Edits to a minibinder against a Microbacterium DNA cytosine methyltransferase

The target is a DNA cytosine methyltransferase from Microbacterium, possibly just one domain of it.

Target sequence: MRVLNAYAGIGGNRHLWPDDWKVTAVEWNARVAAEYQTRYPNDTVVVADAHQYVLDHAHEFDAIWTSPPCPTHSRINNTRKVKPTPDPSLWEQITFLRELGLPFVVENVHTYYEPPTLPDLVTERHYYWTNRPPTLVTTHWTPAKLGRRHETADELADNYGLPRLAPGSVPDRRLAMRNAVLPGEGLEIALAAFIGVGVPS

Starting binder: MDNFDPDEAAEQWREIVRKEETTDDPEVLEIIRRYKQVQKEIAEAFKAGDQERKEELRQERQEIFEEFEEATA

Folding the sequences together gives this model.
Amino acid sequence: MRVLNAYAGIGGNRHLWPDDWKVTAVEWNARVAAEYQTRYPNDTVVVADAHQYVLDHAHEFDAIWTSPPCPTHSRINNTRKVKPTPDPSLWEQITFLRELGLPFVVENVHTYYEPPTLPDLVTERHYYWTNRPPTLVTTHWTPAKLGRRHETADELADNYGLPRLAPGSVPDRRLAMRNAVLPGEGLEIALAAFIGVGVPS
Amino acid sequence: MDNFDPDEAAEQWREIVRKEETTDDPEVLEIIRRYKQVQKEIAEAFKAGDQERKEELRQERQEIFEEFEEATA
Repeated sequence: MRVLNAYAGIGGNRHLWPDDWKVTAVEWNARVAAEYQTRYPNDTVVVADAHQYVLDHAHEFDAIWTSPPCPTHSRINNTRKVKPTPDPSLWEQITFLRELGLPFVVENVHTYYEPPTLPDLVTERHYYWTNRPPTLVTTHWTPAKLGRRHETADELADNYGLPRLAPGSVPDRRLAMRNAVLPGEGLEIALAAFIGVGVPS
Repeated sequence: MDNFDPDEAAEQWREIVRKEETTDDPEVLEIIRRYKQVQKEIAEAFKAGDQERKEELRQERQEIFEEFEEATA
């Protein structure tokens, strides 16, 4: 099965995907793409604009996972009593993939924005739009280290069950880890959307 | 009016993919190739904003899927 992993980041969502899936990852930042390739040496990694890559190439794949940018720029606008708007790429990804009619997952982290349509699934840290959500996600986010400080990138990696990021490997190690999908959650959602696990035929 | 169902379309695609992985029948493989070509054209029509063309192509895709069902029955 050929799977597109657009806006791949460090690949938290992909970490537990079956080895017989032929994954193509798209990441625009060359250093993040190199880190992804190190973690998943058998995946094809493309350094490109992931939004345009989905529009131009989605029809070449059997299933699509895409993780468009979070609308974090809207926090400043909240102090002006203007509701934040989602990143335009989020709306276009959802619309395009629904109209194309392929198996898909669109993932975005929770923010203080109103989503463009109701999500099909909401987990502790993420919104999902998909043509087949799982009945139940059994993977639970475990709170990080007990204490009075923010979790480090290494603490987040250990809690997520992901390889640690070496210093200087990516522009912002802590942000890359905070935005990652829990590997078990990524597997459960991909199996439901791409294969239909637990759905009678 | 377009009564397009993305979930039905995705299920049809899953069937196409499963059959492509298991068949050597050249007639079935040609029908699958035509289905994939129409998928590409739908993506192009979306990018062009051509709503009428998208609806025509979805109809053509459905007809190709009916050929697929008949050839694989």

All structures and outcomes below are a model's predictions, plausible but never checked by experiment.

1. The first candidate, A9V, was predicted to bind more weakly than the starting design. Alanine in the binder's first helix rested against target G101, and valine did the same. Valine is less comfortable in a helix, but the unchanged contact left the loss unexplained.

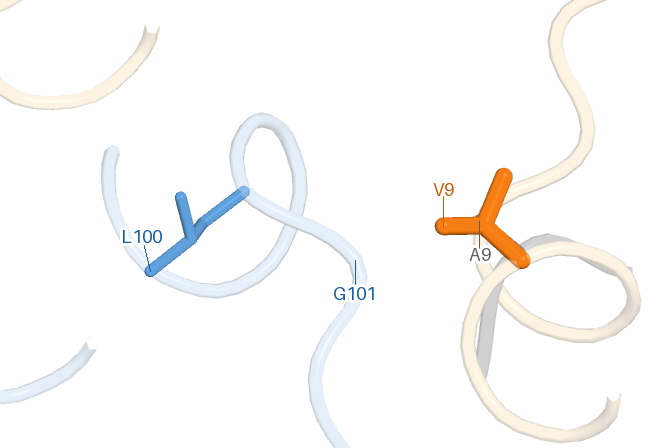
A9V beside target L100 and G101, with the old side chain gray, the new one orange and target residues blue. Each close-up shows one of several predicted models, with close polar atoms joined by dashes; the text follows the consensus of the predictions, so the two can differ.

2. V28L left predicted binding about the same, so the incumbent stayed. Neither side chain at this spot in the second helix made lasting contact with the target.

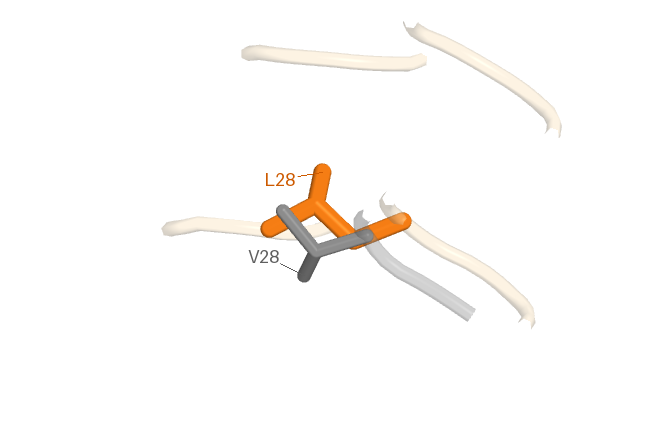
V28L, with no target residue near enough to draw.

3. With R14E and K54S together, the binder was far less likely to bind, by the model. R14, in the first helix, had lain against target P103 and R132 and hydrogen-bonded to the A193 backbone. Glutamate traded all that for a salt bridge to R132, while binder E11 lost its own, and binder W13 and V17 left target D62. In the third helix, serine reduced K54's salt bridge with target E99 to a hydrogen bond. Neither edit could be blamed alone.

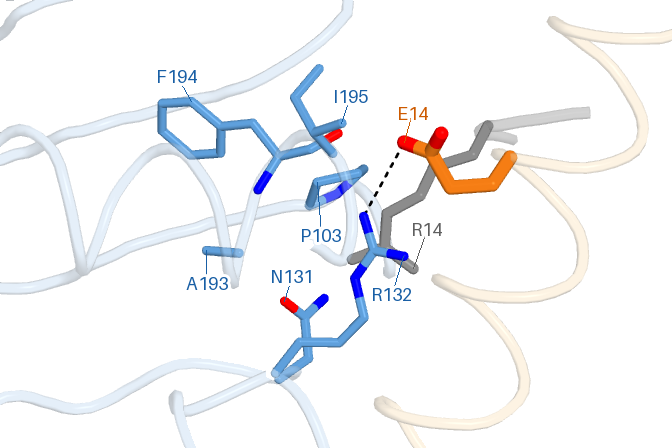
R14E among target P103, N131, R132, A193, F194 and I195.

4. R14W was predicted to bind more weakly. Tryptophan only grazed target F194 and I195, giving up arginine's packing and its bond to the A193 backbone. A long, flexible hydrogen-bond donor apparently suited this site, despite the positive charge of target R132 nearby.

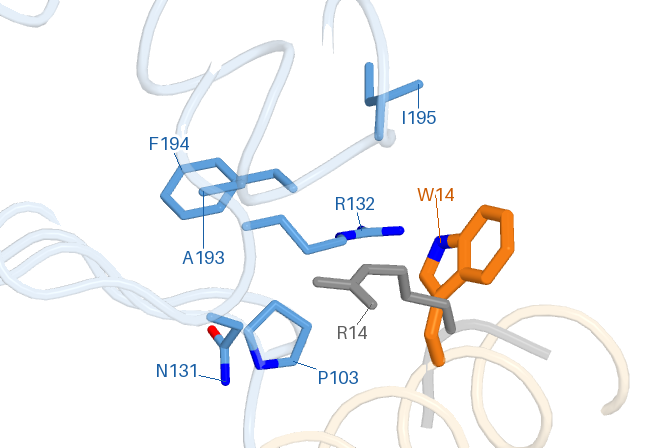
R14W among target P103, N131, R132, A193, F194 and I195.

5. A9F made binding far less likely, by the model, which could not place the binder with confidence. Alanine had sat directly against target G101, so an aromatic ring probably had too little room.

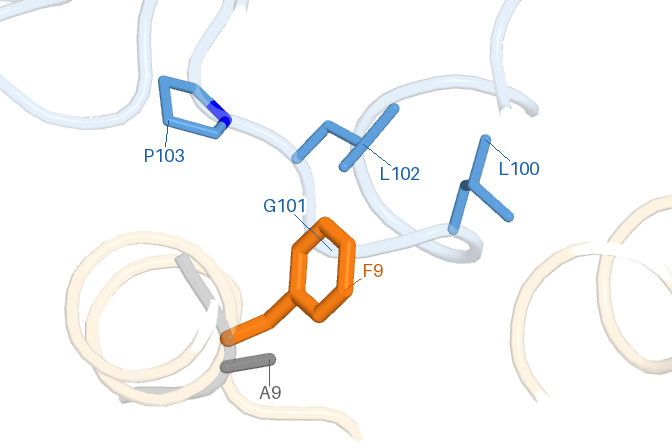
A9F laid onto the earlier design's pose, beside target L100, G101, L102 and P103.

6. Predicted binding weakened with A43G. The alanine methyl in the second helix had pressed on target F96, whereas glycine merely brushed F96 and L100. Binder E20 also came near the similarly charged target D62. Lost hydrophobic contact and a floppier helix were both plausible causes.

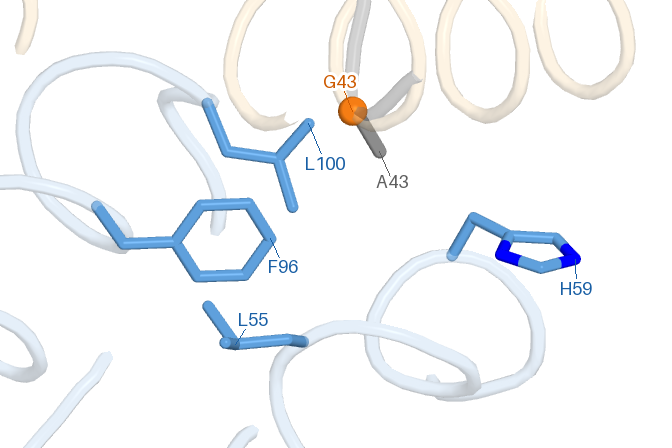
A43G facing target L55, H59, F96 and L100.

7. The E11W candidate was less likely to bind, by the model. Glutamate in the first helix had formed a salt bridge with target R132, and tryptophan found no stable partner, suggesting that the charge pair was useful.

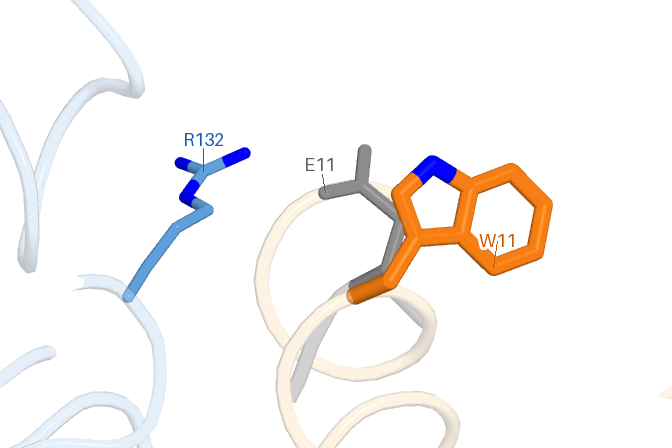
E11W beside target R132.

8. Combining A9H and R14L gave much weaker predicted binding. Histidine hardly reached target G101, where alanine had packed. Leucine kept target P103 and added F194 but could not hydrogen-bond to A193, and binder P6 slipped off target R98. Both positions had already responded poorly to single edits, so either could have contributed.

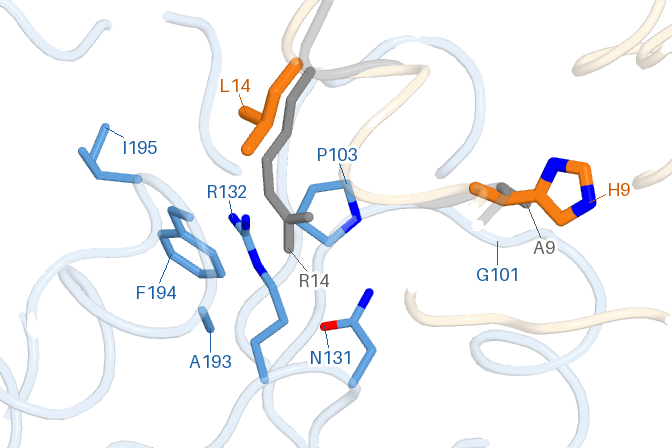
R14L and A9H near target G101, P103, N131, R132, A193, F194 and I195.

9. V17L was predicted to bind more weakly. Both residues touched target D62, but with leucine, binder A9 and A10 lost their packing against target G101 and P103 respectively. The longer side chain may have nudged the first helix away from that loop.

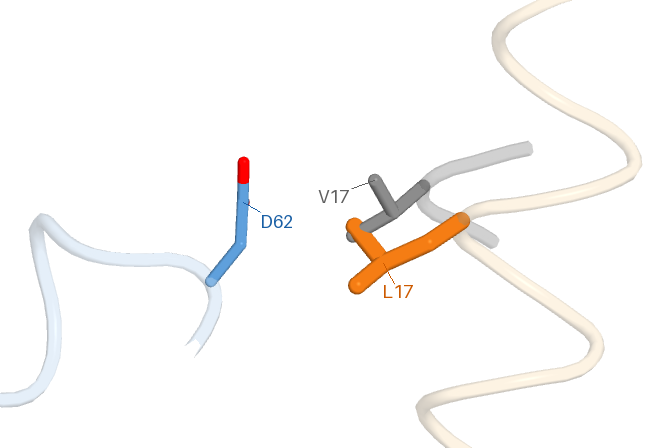
V17L beside target D62.

10. By the model, K47W was far less likely to bind, and no reliable pose emerged. Lysine in the second helix had laid its hydrocarbon stem on target L55 and paired its charge with D56. Tryptophan could not supply that charge and may also have been too bulky.

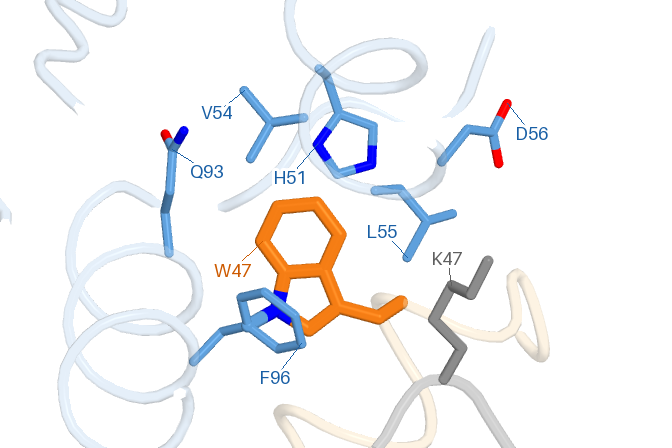
K47W near target H51, V54, L55, D56, Q93 and F96.

11. A43V was predicted to bind much more weakly. Valine kept alanine's contact with target F96 and added L100, but binder I42 lost its hold on L100. Binder E20 approached the negative target D62, and binder E21 gained a hydrogen bond to the target's M1 backbone, hinting at a shifted pose. With glycine also disfavored, the space seemed sized for a methyl group.

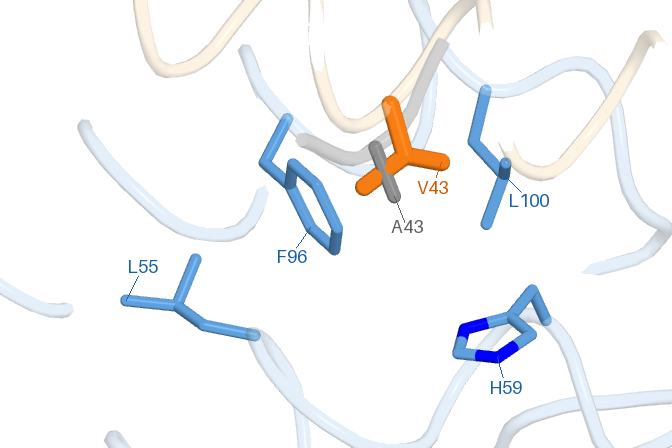
A43V facing target L55, H59, F96 and L100.

12. P6V made no clear difference to predicted binding and was not kept. At the start of the first helix, valine leaned on target R98 as proline had. Binder F4 and D7 lost contact with target E99 and N131 respectively, at no evident cost.

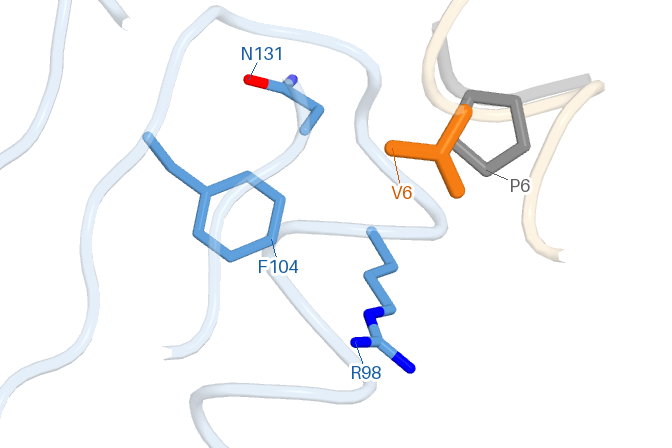
P6V near target R98, F104 and N131.

13. P6S was predicted to bind more tightly and became the incumbent. Serine preserved the packing on target R98 and added a hydrogen bond to its backbone. A small polar residue may suit this exposed backbone, though the bond itself was not necessarily the cause.

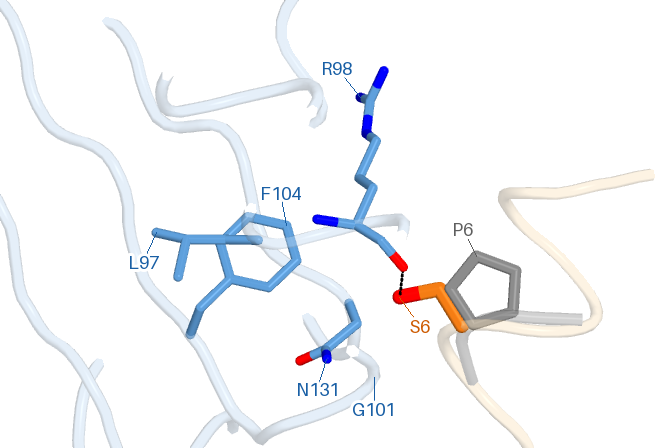
P6S near target L97, R98, G101, F104 and N131.

14. S6T was about as likely to bind as the incumbent, by the model, so serine stayed. Threonine still touched target R98 but lacked the hydrogen bond. That bond therefore looked dispensable, and the contacts did not fully explain serine's advantage over proline.

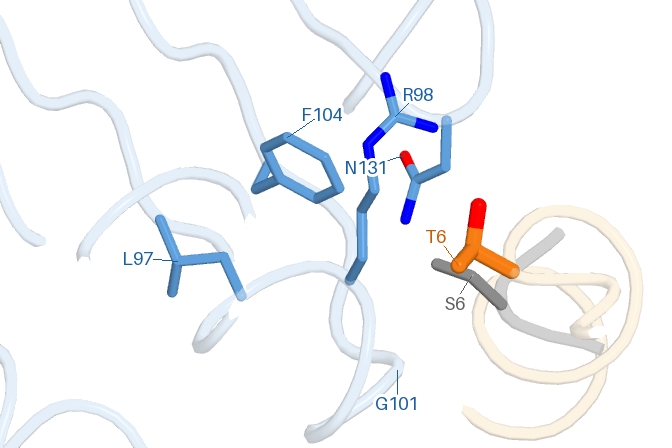
S6T near target L97, R98, G101, F104 and N131.

15. A10L with K54E was far less likely to bind, by the model, and yielded no trustworthy pose. A10 had packed on target P103, close enough for its backbone to hydrogen-bond with that of G101, so leucine may have crowded the loop. Glutamate at 54 put a negative charge where lysine had paired with target E99. Either edit could have been responsible.

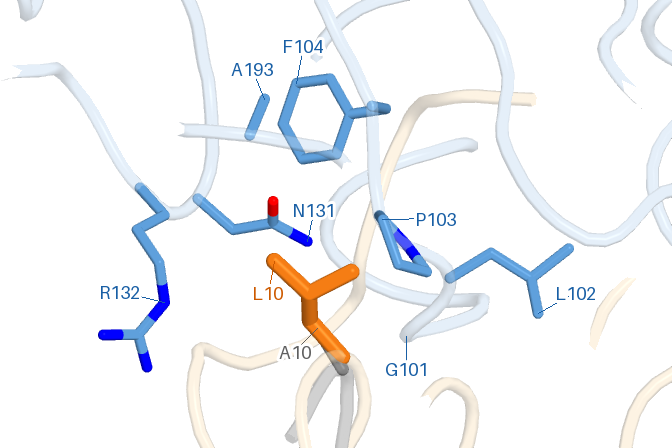
A10L laid onto the earlier design's pose, near target G101, L102, P103, F104, N131, R132 and A193.

16. A9V and Q39R together were predicted to bind more tightly, and both joined S6 in the incumbent. Valine again rested on target G101. In the second helix, glutamine had only skimmed target H59 and L100 to L102, whereas arginine packed on H59 and L102 and hydrogen-bonded to the H59 and F61 backbones. Binder E21 and R61 gained bonds to the target's M1 and E99 backbones respectively, while binder S6 lost its hydrogen bond and binder R58 its packing on E99. Since A9V alone had fared worse, arginine was the likelier source of the gain, although it was never tested separately.

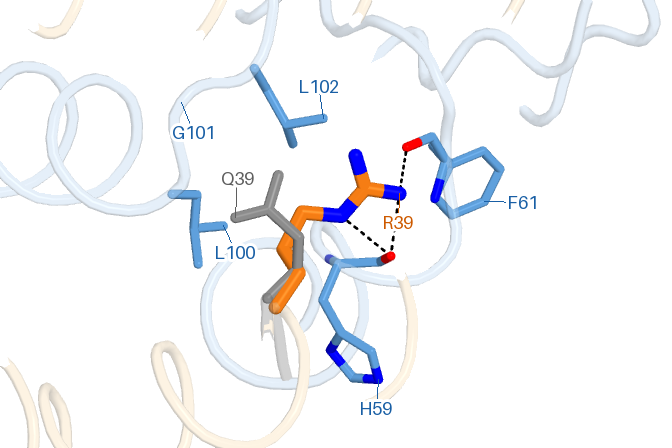
Q39R among target H59, F61, L100, G101 and L102.

17. W13T was more likely to bind, by the model, and was kept. Tryptophan in the first helix had touched target D62 and P103 and hydrogen-bonded to the D62 backbone. Threonine retained P103 and bonded to the G101 backbone instead. An unfavorable approach between binder K36 and target R2, both positive, also disappeared. The smaller residue may have let the helix settle more comfortably against the loop.

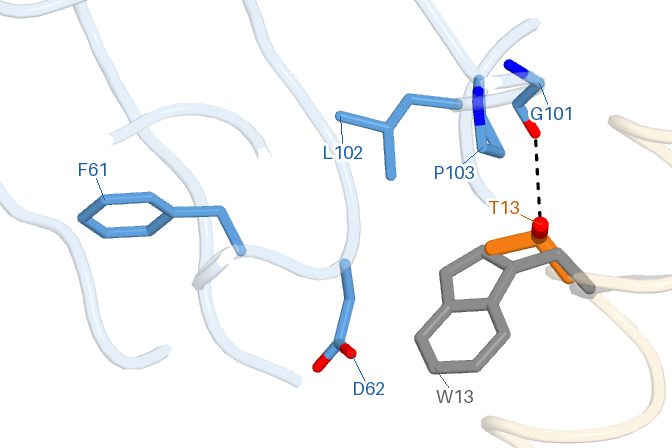
W13T near target F61, D62, G101, L102 and P103.

The best design overall carried P6S, A9V, W13T and Q39R. It was predicted to bind much more tightly than the starting design, with a confidently modelled interface.

Final binder: MDNFDSDEVAEQTREIVRKEETTDDPEVLEIIRRYKQVRKEIAEAFKAGDQERKEELRQERQEIFEEFEEATA

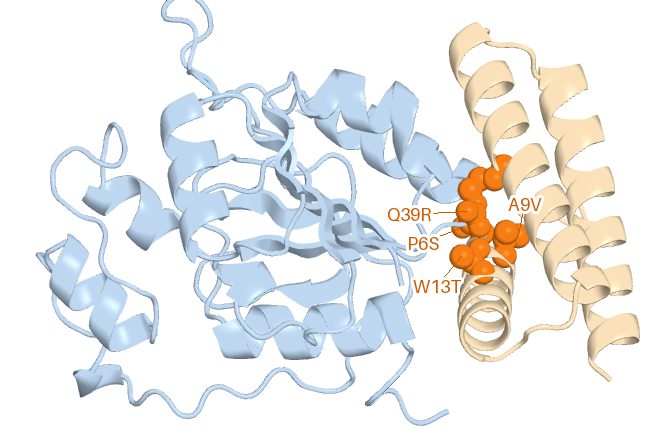
The whole final complex, with the target pale blue, the binder pale orange and the side chains that differ from the start as orange spheres.

Along the binder's first helix, the predictions favor compact residues facing the target's R98 to P103 stretch: serine or threonine at 6, alanine at 10 and threonine at 13. Position 9 should stay small, with valine succeeding only in a design that also had S6 and R39. Further along, they favor glutamate at 11 to pair with target R132, arginine at 14 to reach the A193 backbone, and valine over leucine at 17.

In the second helix, they favor arginine at 39 for the target's H59 and F61 backbones, alanine at 43 against F96, and lysine at 47 for L55 and D56. Binder I42 and F46 covered the hydrophobic patch around target F96 and L100, while K54, R58 and R61 in the third helix engaged E99 and the nearby backbone. Of those five, only K54 was edited, and never alone, so their importance rests mainly on modelled contacts.

The predictions argue against large rings at 9, tryptophan in place of the charged residues at 11, 14 or 47, and either glycine or valine at 43. Relieving the like-charge pairing of binder R14 and target R132 never paid off in the candidates tried, probably because it sacrificed the arginine's other contacts.